The target is a MazG-like NTP pyrophosphohydrolase domain protein from Archaeoglobus. Our site is a mostly helical surface, where glutamates and arginines surround a few hydrophobic side chains, with a loop alongside.

Here is the target: MDYSQLAEKFIKEMYAKYMKRVNKPGNTPQPWYDFPREQLLSRLFEEIEELRGAVDKGDDENLKDELLDVANFCMYLWGKLTYLG

And here is our starting antibody Fv: VH: EVQLQESGPSLVKPSQTLSLTCSVTGDSMLLAIWSWIRKFPGNKLEYMGYIILDEFPVYHPSLKSRISITRDTSKNQYYLQLNSVTTEDTATYYCARGLFGYWGQGTSVTVSS VL: DIVLTQSPATLSVTPGDSVSLSCRASQSVDDYLHWYQQKSHESPRLLIKYADELVSGIPSRFSGSGSGTDFTLSINSVETEDFGMYFCQQRYALISTFGGGTKLEIK

The structures and binding effects we will discuss all come from prediction, and none has been measured. Numbering runs sequentially along each chain. Antibody residues carry HC or LC, for heavy or light chain, and unlabelled residues belong to the target. Each mutant is built on the best design so far, which we call the template.

We begin with HC p.Asp54Glu/p.Leu99Ser/p.Phe100Lys, predicted to bind neither more strongly nor more weakly than the template. In CDR-H3, the serine hydrogen-bonds to Glu49 and the lysine pairs with Glu50, while HC Glu54 stays out of contact. But HC Arg97 loses its salt bridge to Glu49, so gains and losses may cancel.

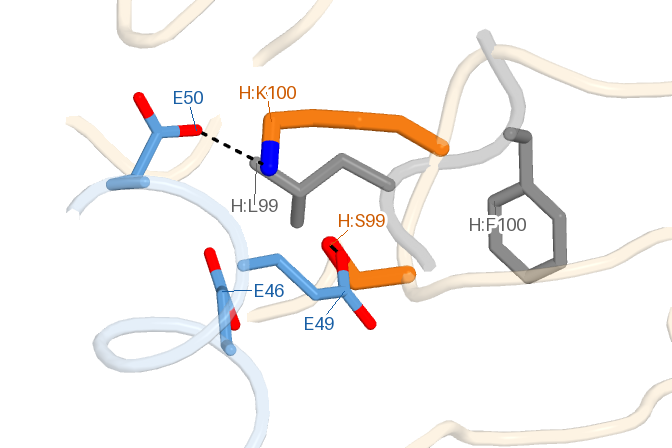
HC p.Leu99Ser/p.Phe100Lys, with old side chains gray, new ones orange, and target Glu46, Glu49 and Glu50 blue. These views use one predicted model apiece and draw its polar contacts as dashes; the description keeps to bonds found in a majority of the models.

In the modelled complex, HC p.Ala32Leu with LC p.Asp30Arg/p.Asp31Gly binds far less favorably. HC Ala32, in CDR-H1, originally grazes Phe45, Glu49 and Arg52, and neither CDR-L1 aspartate has a lasting contact. Leucine may crowd the helix, but this mutant cannot be placed reliably.

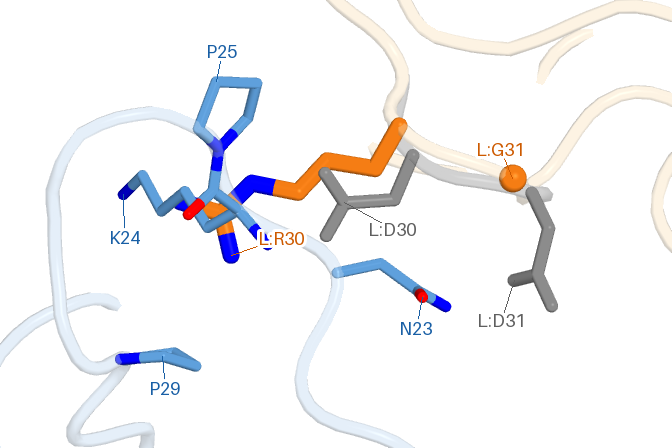
LC p.Asp30Arg/p.Asp31Gly, laid onto the template's pose near Asn23, Lys24, Pro25 and Pro29.

HC p.Ala32Arg/p.Leu53Asn with LC p.Asp31Ser is predicted to weaken binding greatly. Again we have no trustworthy pose. Enlarging the alanine is one suspect, and replacing HC Leu53, which rests against Phe45, is another.

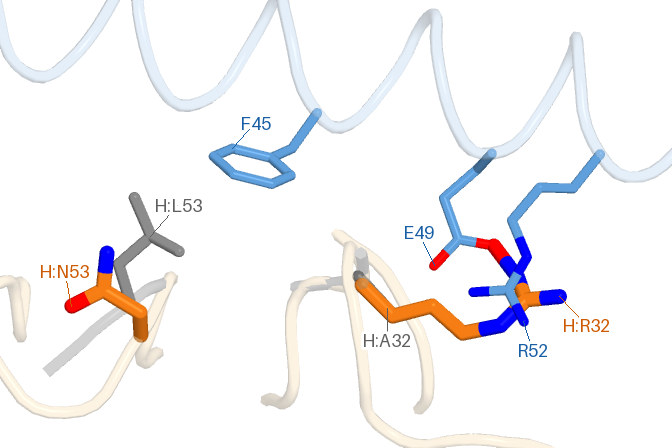
HC p.Ala32Arg/p.Leu53Asn with Phe45, Glu49 and Arg52.

HC p.Arg97Ile leaves predicted affinity about where it was. This CDR-H3 arginine pairs with Glu49 but also sits near the positive Arg52. Isoleucine engages neither, so we probably give up an attraction and a repulsion together.

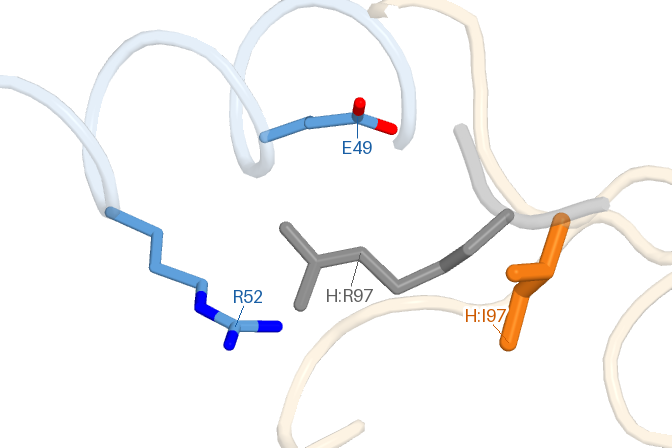
HC p.Arg97Ile with Glu49 and Arg52.

Now take HC p.Ala32Gly/p.Leu99Ser with LC p.Asp31Glu. It is computed to be neither the stronger nor the weaker binder. The glutamate gains a salt bridge to Arg21 and a hydrogen bond to Asn27. The glycine makes only glancing contact, and the serine loosens the leucine's hold on Glu46, perhaps offsetting those gains. Our template is still the starting design.

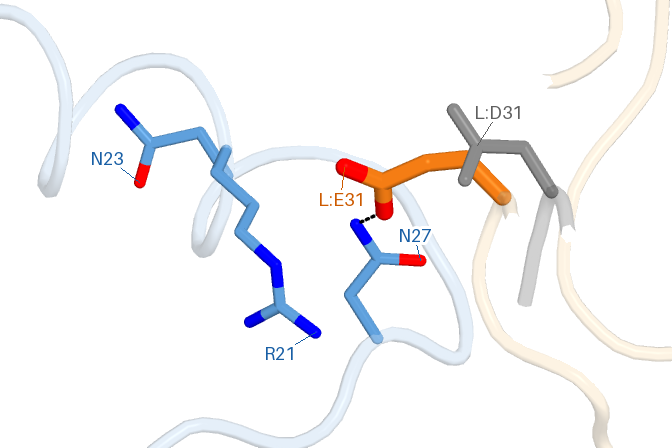
LC p.Asp31Glu with Arg21, Asn23 and Asn27.

In simulation, HC p.Ile52Phe/p.Phe100Ser with LC p.Tyr92Leu binds far more favorably, and it becomes the template. In CDR-H2, the phenylalanine keeps contact with Phe45 and lets go of Ser42, while HC position 100 has no steady partner before or after. In CDR-L3, leucine stays against Phe35 but drops the backbone hydrogen bonds to Gln39 and Arg43. A better hydrophobic fit is plausible, though we cannot divide the credit here.

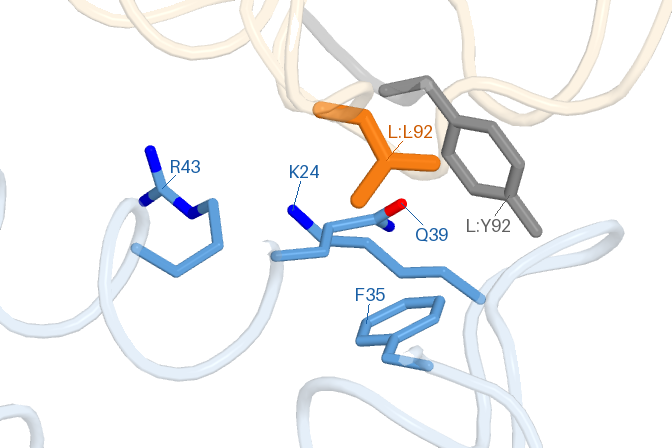
LC p.Tyr92Leu with Lys24, Phe35, Gln39 and Arg43.

HC p.Leu31Val/p.Gly98Pro with LC p.Leu92Asp severely compromises predicted affinity. The valine meets Phe45 as well as Ile48, and the proline, like the glycine, only brushes Glu49. The aspartate abandons Phe35 for polar bonds, including a salt bridge to Arg43. That may be a poor trade, or proline may strain CDR-H3.

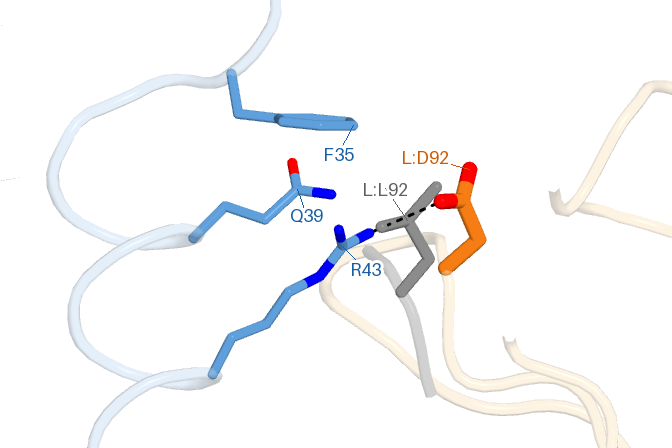
LC p.Leu92Asp with Phe35, Gln39 and Arg43.

Next comes HC p.Asp27Pro/p.Ala32Pro with LC p.Leu92Thr, predicted to be much the weaker binder. The original residues engage Arg52, Glu49 and Phe35, respectively. Prolines could distort CDR-H1, but without a dependable pose that remains a guess.

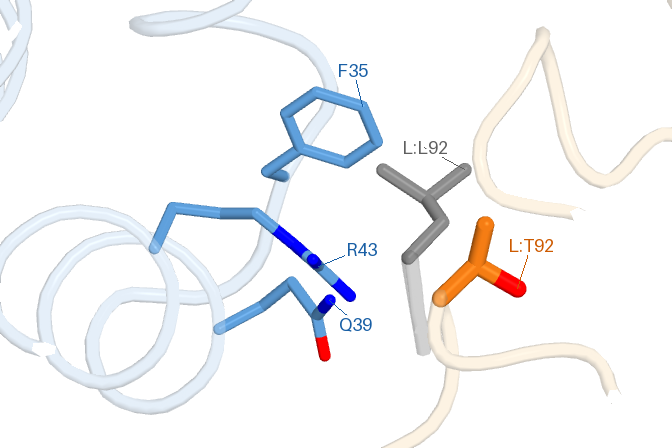
LC p.Leu92Thr with Phe35, Gln39 and Arg43.

Modelled on its own, HC p.Leu99Ser binds more favorably, and we carry it forward. Where leucine only skims Glu46, Glu49 and Glu50, serine hydrogen-bonds to Glu50. A small hydroxyl seems to suit this acidic patch. The earlier combinations containing this edit showed no net gain, so context apparently matters.

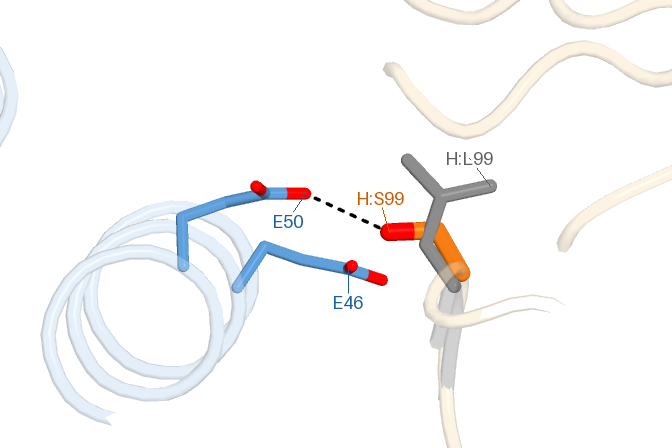
HC p.Leu99Ser with Glu46 and Glu50.

HC p.Asp54Glu/p.Glu55Arg with LC p.Asp31Glu is predicted to strengthen binding, and all three edits join the template. Neither CDR-H2 position holds the target, before or after. LC Asp31 pairs with Arg21 and Lys24, whereas the longer glutamate gives up Lys24, lies along Arg21 while keeping that salt bridge, and hydrogen-bonds to Asn27. LC Asp30 now pairs with Arg21 too. Extra reach may help, although this edit is never tested alone.

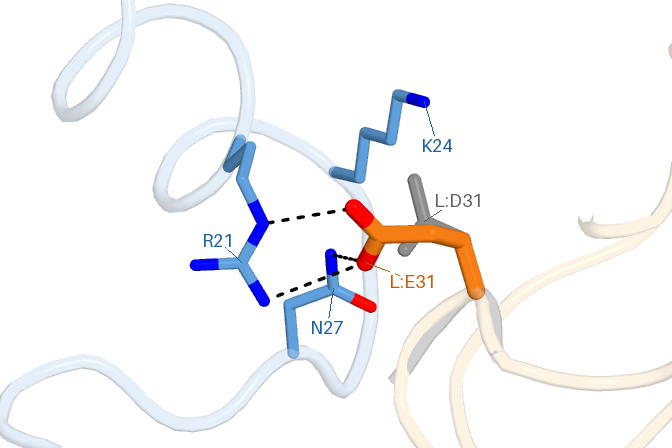
LC p.Asp31Glu with Arg21, Lys24 and Asn27.

HC p.Ile33Thr compromises predicted affinity. This CDR-H1 isoleucine leans on Phe45 and Glu46. Threonine keeps the backbone hydrogen bond to Glu49 and adds another bond to it, but that apparently does not repay the lost packing.

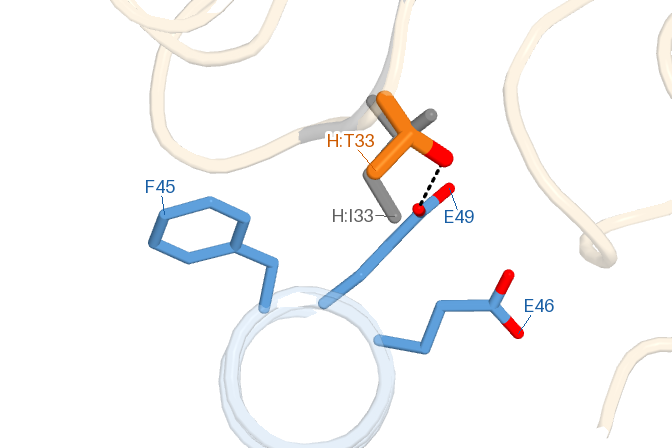
HC p.Ile33Thr with Phe45, Glu46 and Glu49.

From the same template we get HC p.Leu53Gly, expected to bind about equally well. This CDR-H2 leucine no longer has a stable target contact, and glycine makes none, so there seems little to lose. The template keeps leucine.

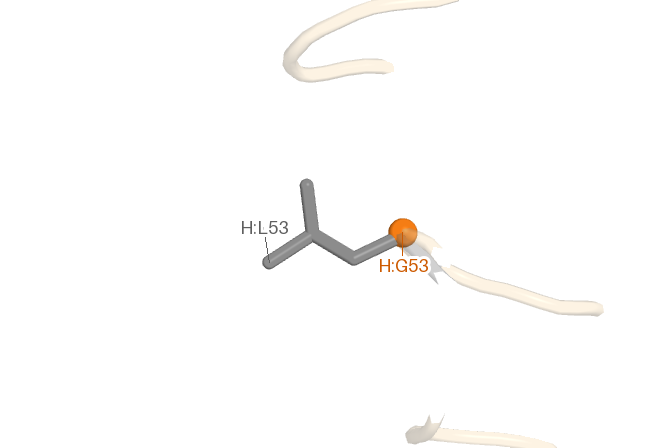
HC p.Leu53Gly, with no target residue close enough to draw.

In simulation, HC p.Tyr50Glu/p.Phe56Ala with LC p.Leu92Glu binds far less favorably. In the template, both aromatic rings meet Phe45, the tyrosine hydrogen-bonds to Ser42, and the leucine touches Phe35 and Arg43. No convincing pose emerges, plausibly because so much hydrophobic surface disappears at once.

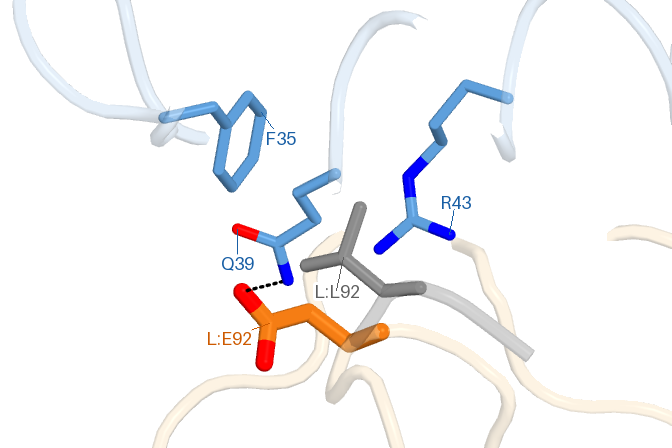
LC p.Leu92Glu with Phe35, Gln39 and Arg43.

HC p.Pro57Thr is predicted to leave binding essentially unchanged, and it is not kept. Neither residue engages the target from this CDR-H2 position. Nearby, HC Phe56 gains contact with Leu41 while HC Tyr50 loses Phe45, perhaps an even exchange.

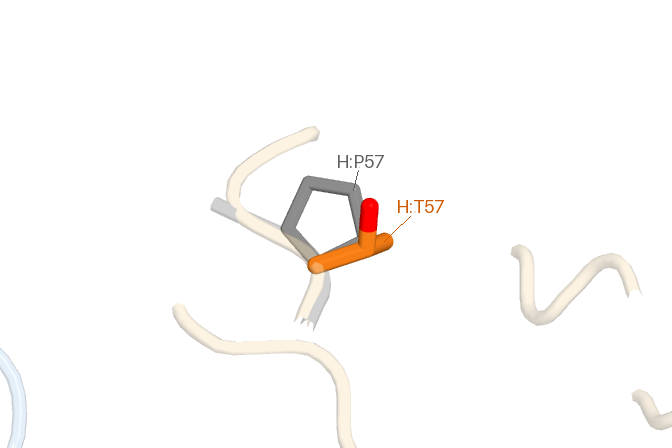
HC p.Pro57Thr, with no target residue within drawing range.

HC p.Ser28Glu/p.Phe56Leu with LC p.Leu92Asn sharply lowers computed affinity. The CDR-H1 glutamate loses the serine's faint touch on Arg52, and the new leucine hardly reaches Phe45. The asparagine trades packing against Phe35 and Arg43 for a backbone hydrogen bond to Gln39. Uncovering the two target phenylalanines is the likely cost.

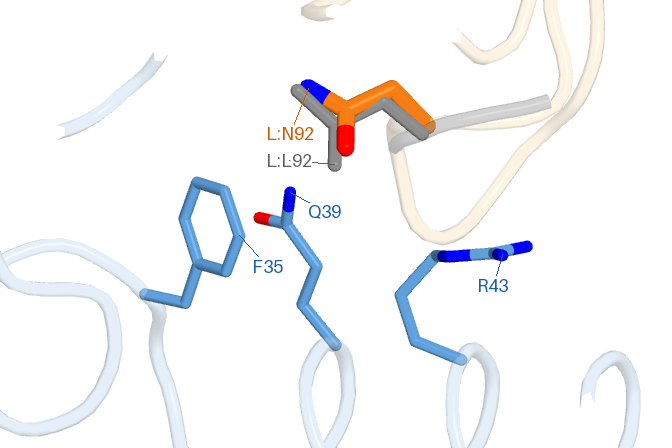
LC p.Leu92Asn with Phe35, Gln39 and Arg43.

Consider HC p.Ala32Val/p.Phe52Ile with LC p.Glu31Asp. By prediction, it is much the weaker binder. Valine sits less closely against Glu49 than alanine does, isoleucine keeps Phe45 but misses Ile48, and aspartate regains Lys24 while losing Asn27 and the close fit along Arg21. Any of these could contribute.

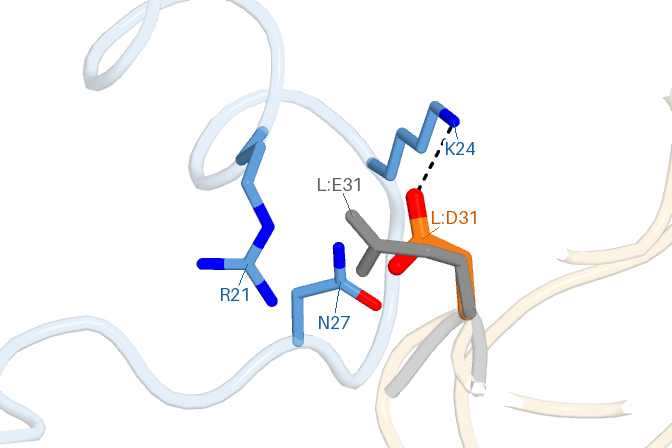
LC p.Glu31Asp with Arg21, Lys24 and Asn27.

In the modelled complex, HC p.Ser100Phe binds less favorably. Serine has no regular partner, while the restored ring lies against Glu49, Glu50 and Gly53. Added contact does not explain a loss, though shielding carboxylates from water with a nonpolar ring could.

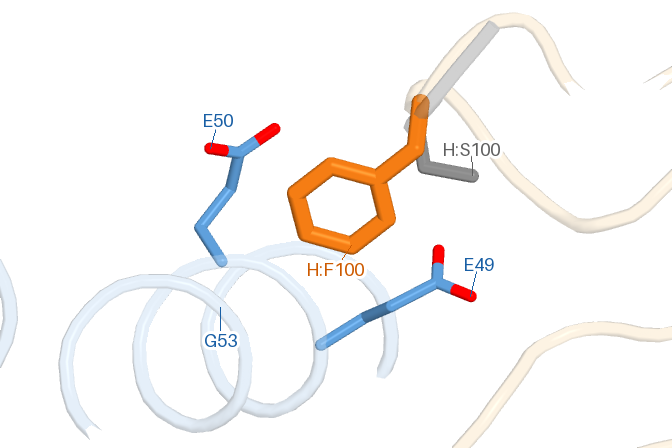
HC p.Ser100Phe with Glu49, Glu50 and Gly53.

HC p.Asp27His/p.Ala32Arg with LC p.Arg91Gln is predicted to weaken binding greatly. The histidine touches Asp56 but forfeits the salt bridge to Arg52, and the CDR-L3 glutamine forfeits the one to Glu46. The new arginine pairs with Asp56 yet lies close to Arg52, and HC Arg97 loses its bridge to Glu49. On balance, the charges seem less well matched.

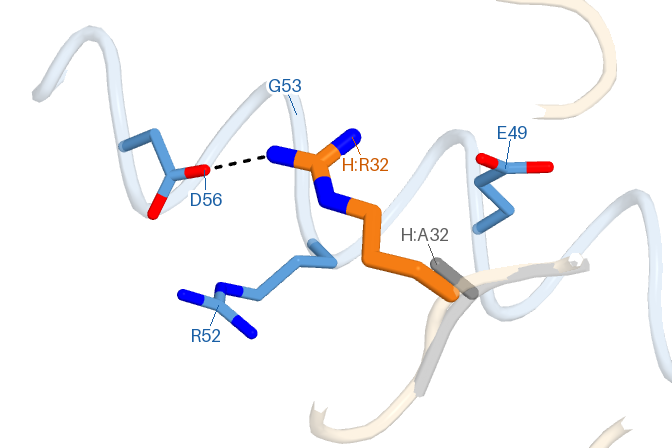
HC p.Ala32Arg with Glu49, Arg52, Gly53 and Asp56.

So our best design carries HC p.Ile52Phe/p.Asp54Glu/p.Glu55Arg/p.Leu99Ser/p.Phe100Ser and LC p.Asp31Glu/p.Tyr92Leu. It is predicted to bind far better than the start, through a confidently modelled interface.

Here is its sequence: VH: EVQLQESGPSLVKPSQTLSLTCSVTGDSMLLAIWSWIRKFPGNKLEYMGYIFLERFPVYHPSLKSRISITRDTSKNQYYLQLNSVTTEDTATYYCARGSSGYWGQGTSVTVSS VL: DIVLTQSPATLSVTPGDSVSLSCRASQSVDEYLHWYQQKSHESPRLLIKYADELVSGIPSRFSGSGSGTDFTLSINSVETEDFGMYFCQQRLALISTFGGGTKLEIK

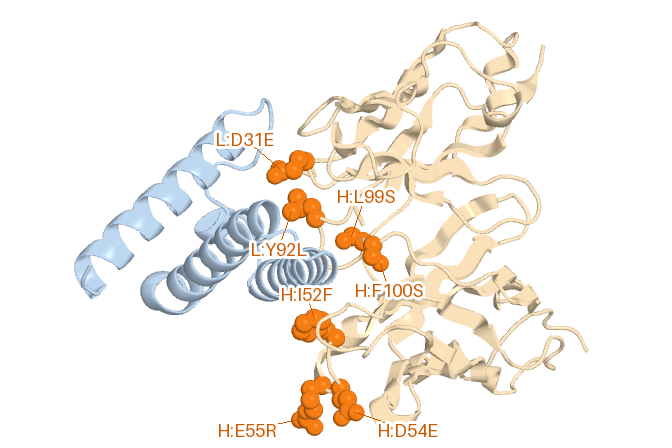
The whole final complex, with the target pale blue, the binder pale orange, and side chains that differ from the start as orange spheres.

What does this target want? The predictions favor hydrophobic cover over Phe45 and Ile48, supplied by aliphatic HC Leu31 and HC Ile33 and by aromatic rings at HC positions 50, 52 and 56. They also favor leucine at LC position 92, against Phe35. Around that core, they favor matched charges: HC Asp27 with Arg52, LC Arg91 with Glu46, LC Lys49 with Glu50, and acidic LC positions 30 and 31 with Arg21. Beside the helix's glutamates, they prefer small, polar serines at HC positions 99 and 100.

Single edits give the clearest predicted warnings, against threonine at HC position 33 and phenylalanine at HC position 100. Combined edits also argue against anything larger than alanine at HC position 32, and against polar or acidic replacements for LC Leu92. Above all, the predictions discourage giving up hydrophobic packing just to gain a hydrogen bond or a salt bridge.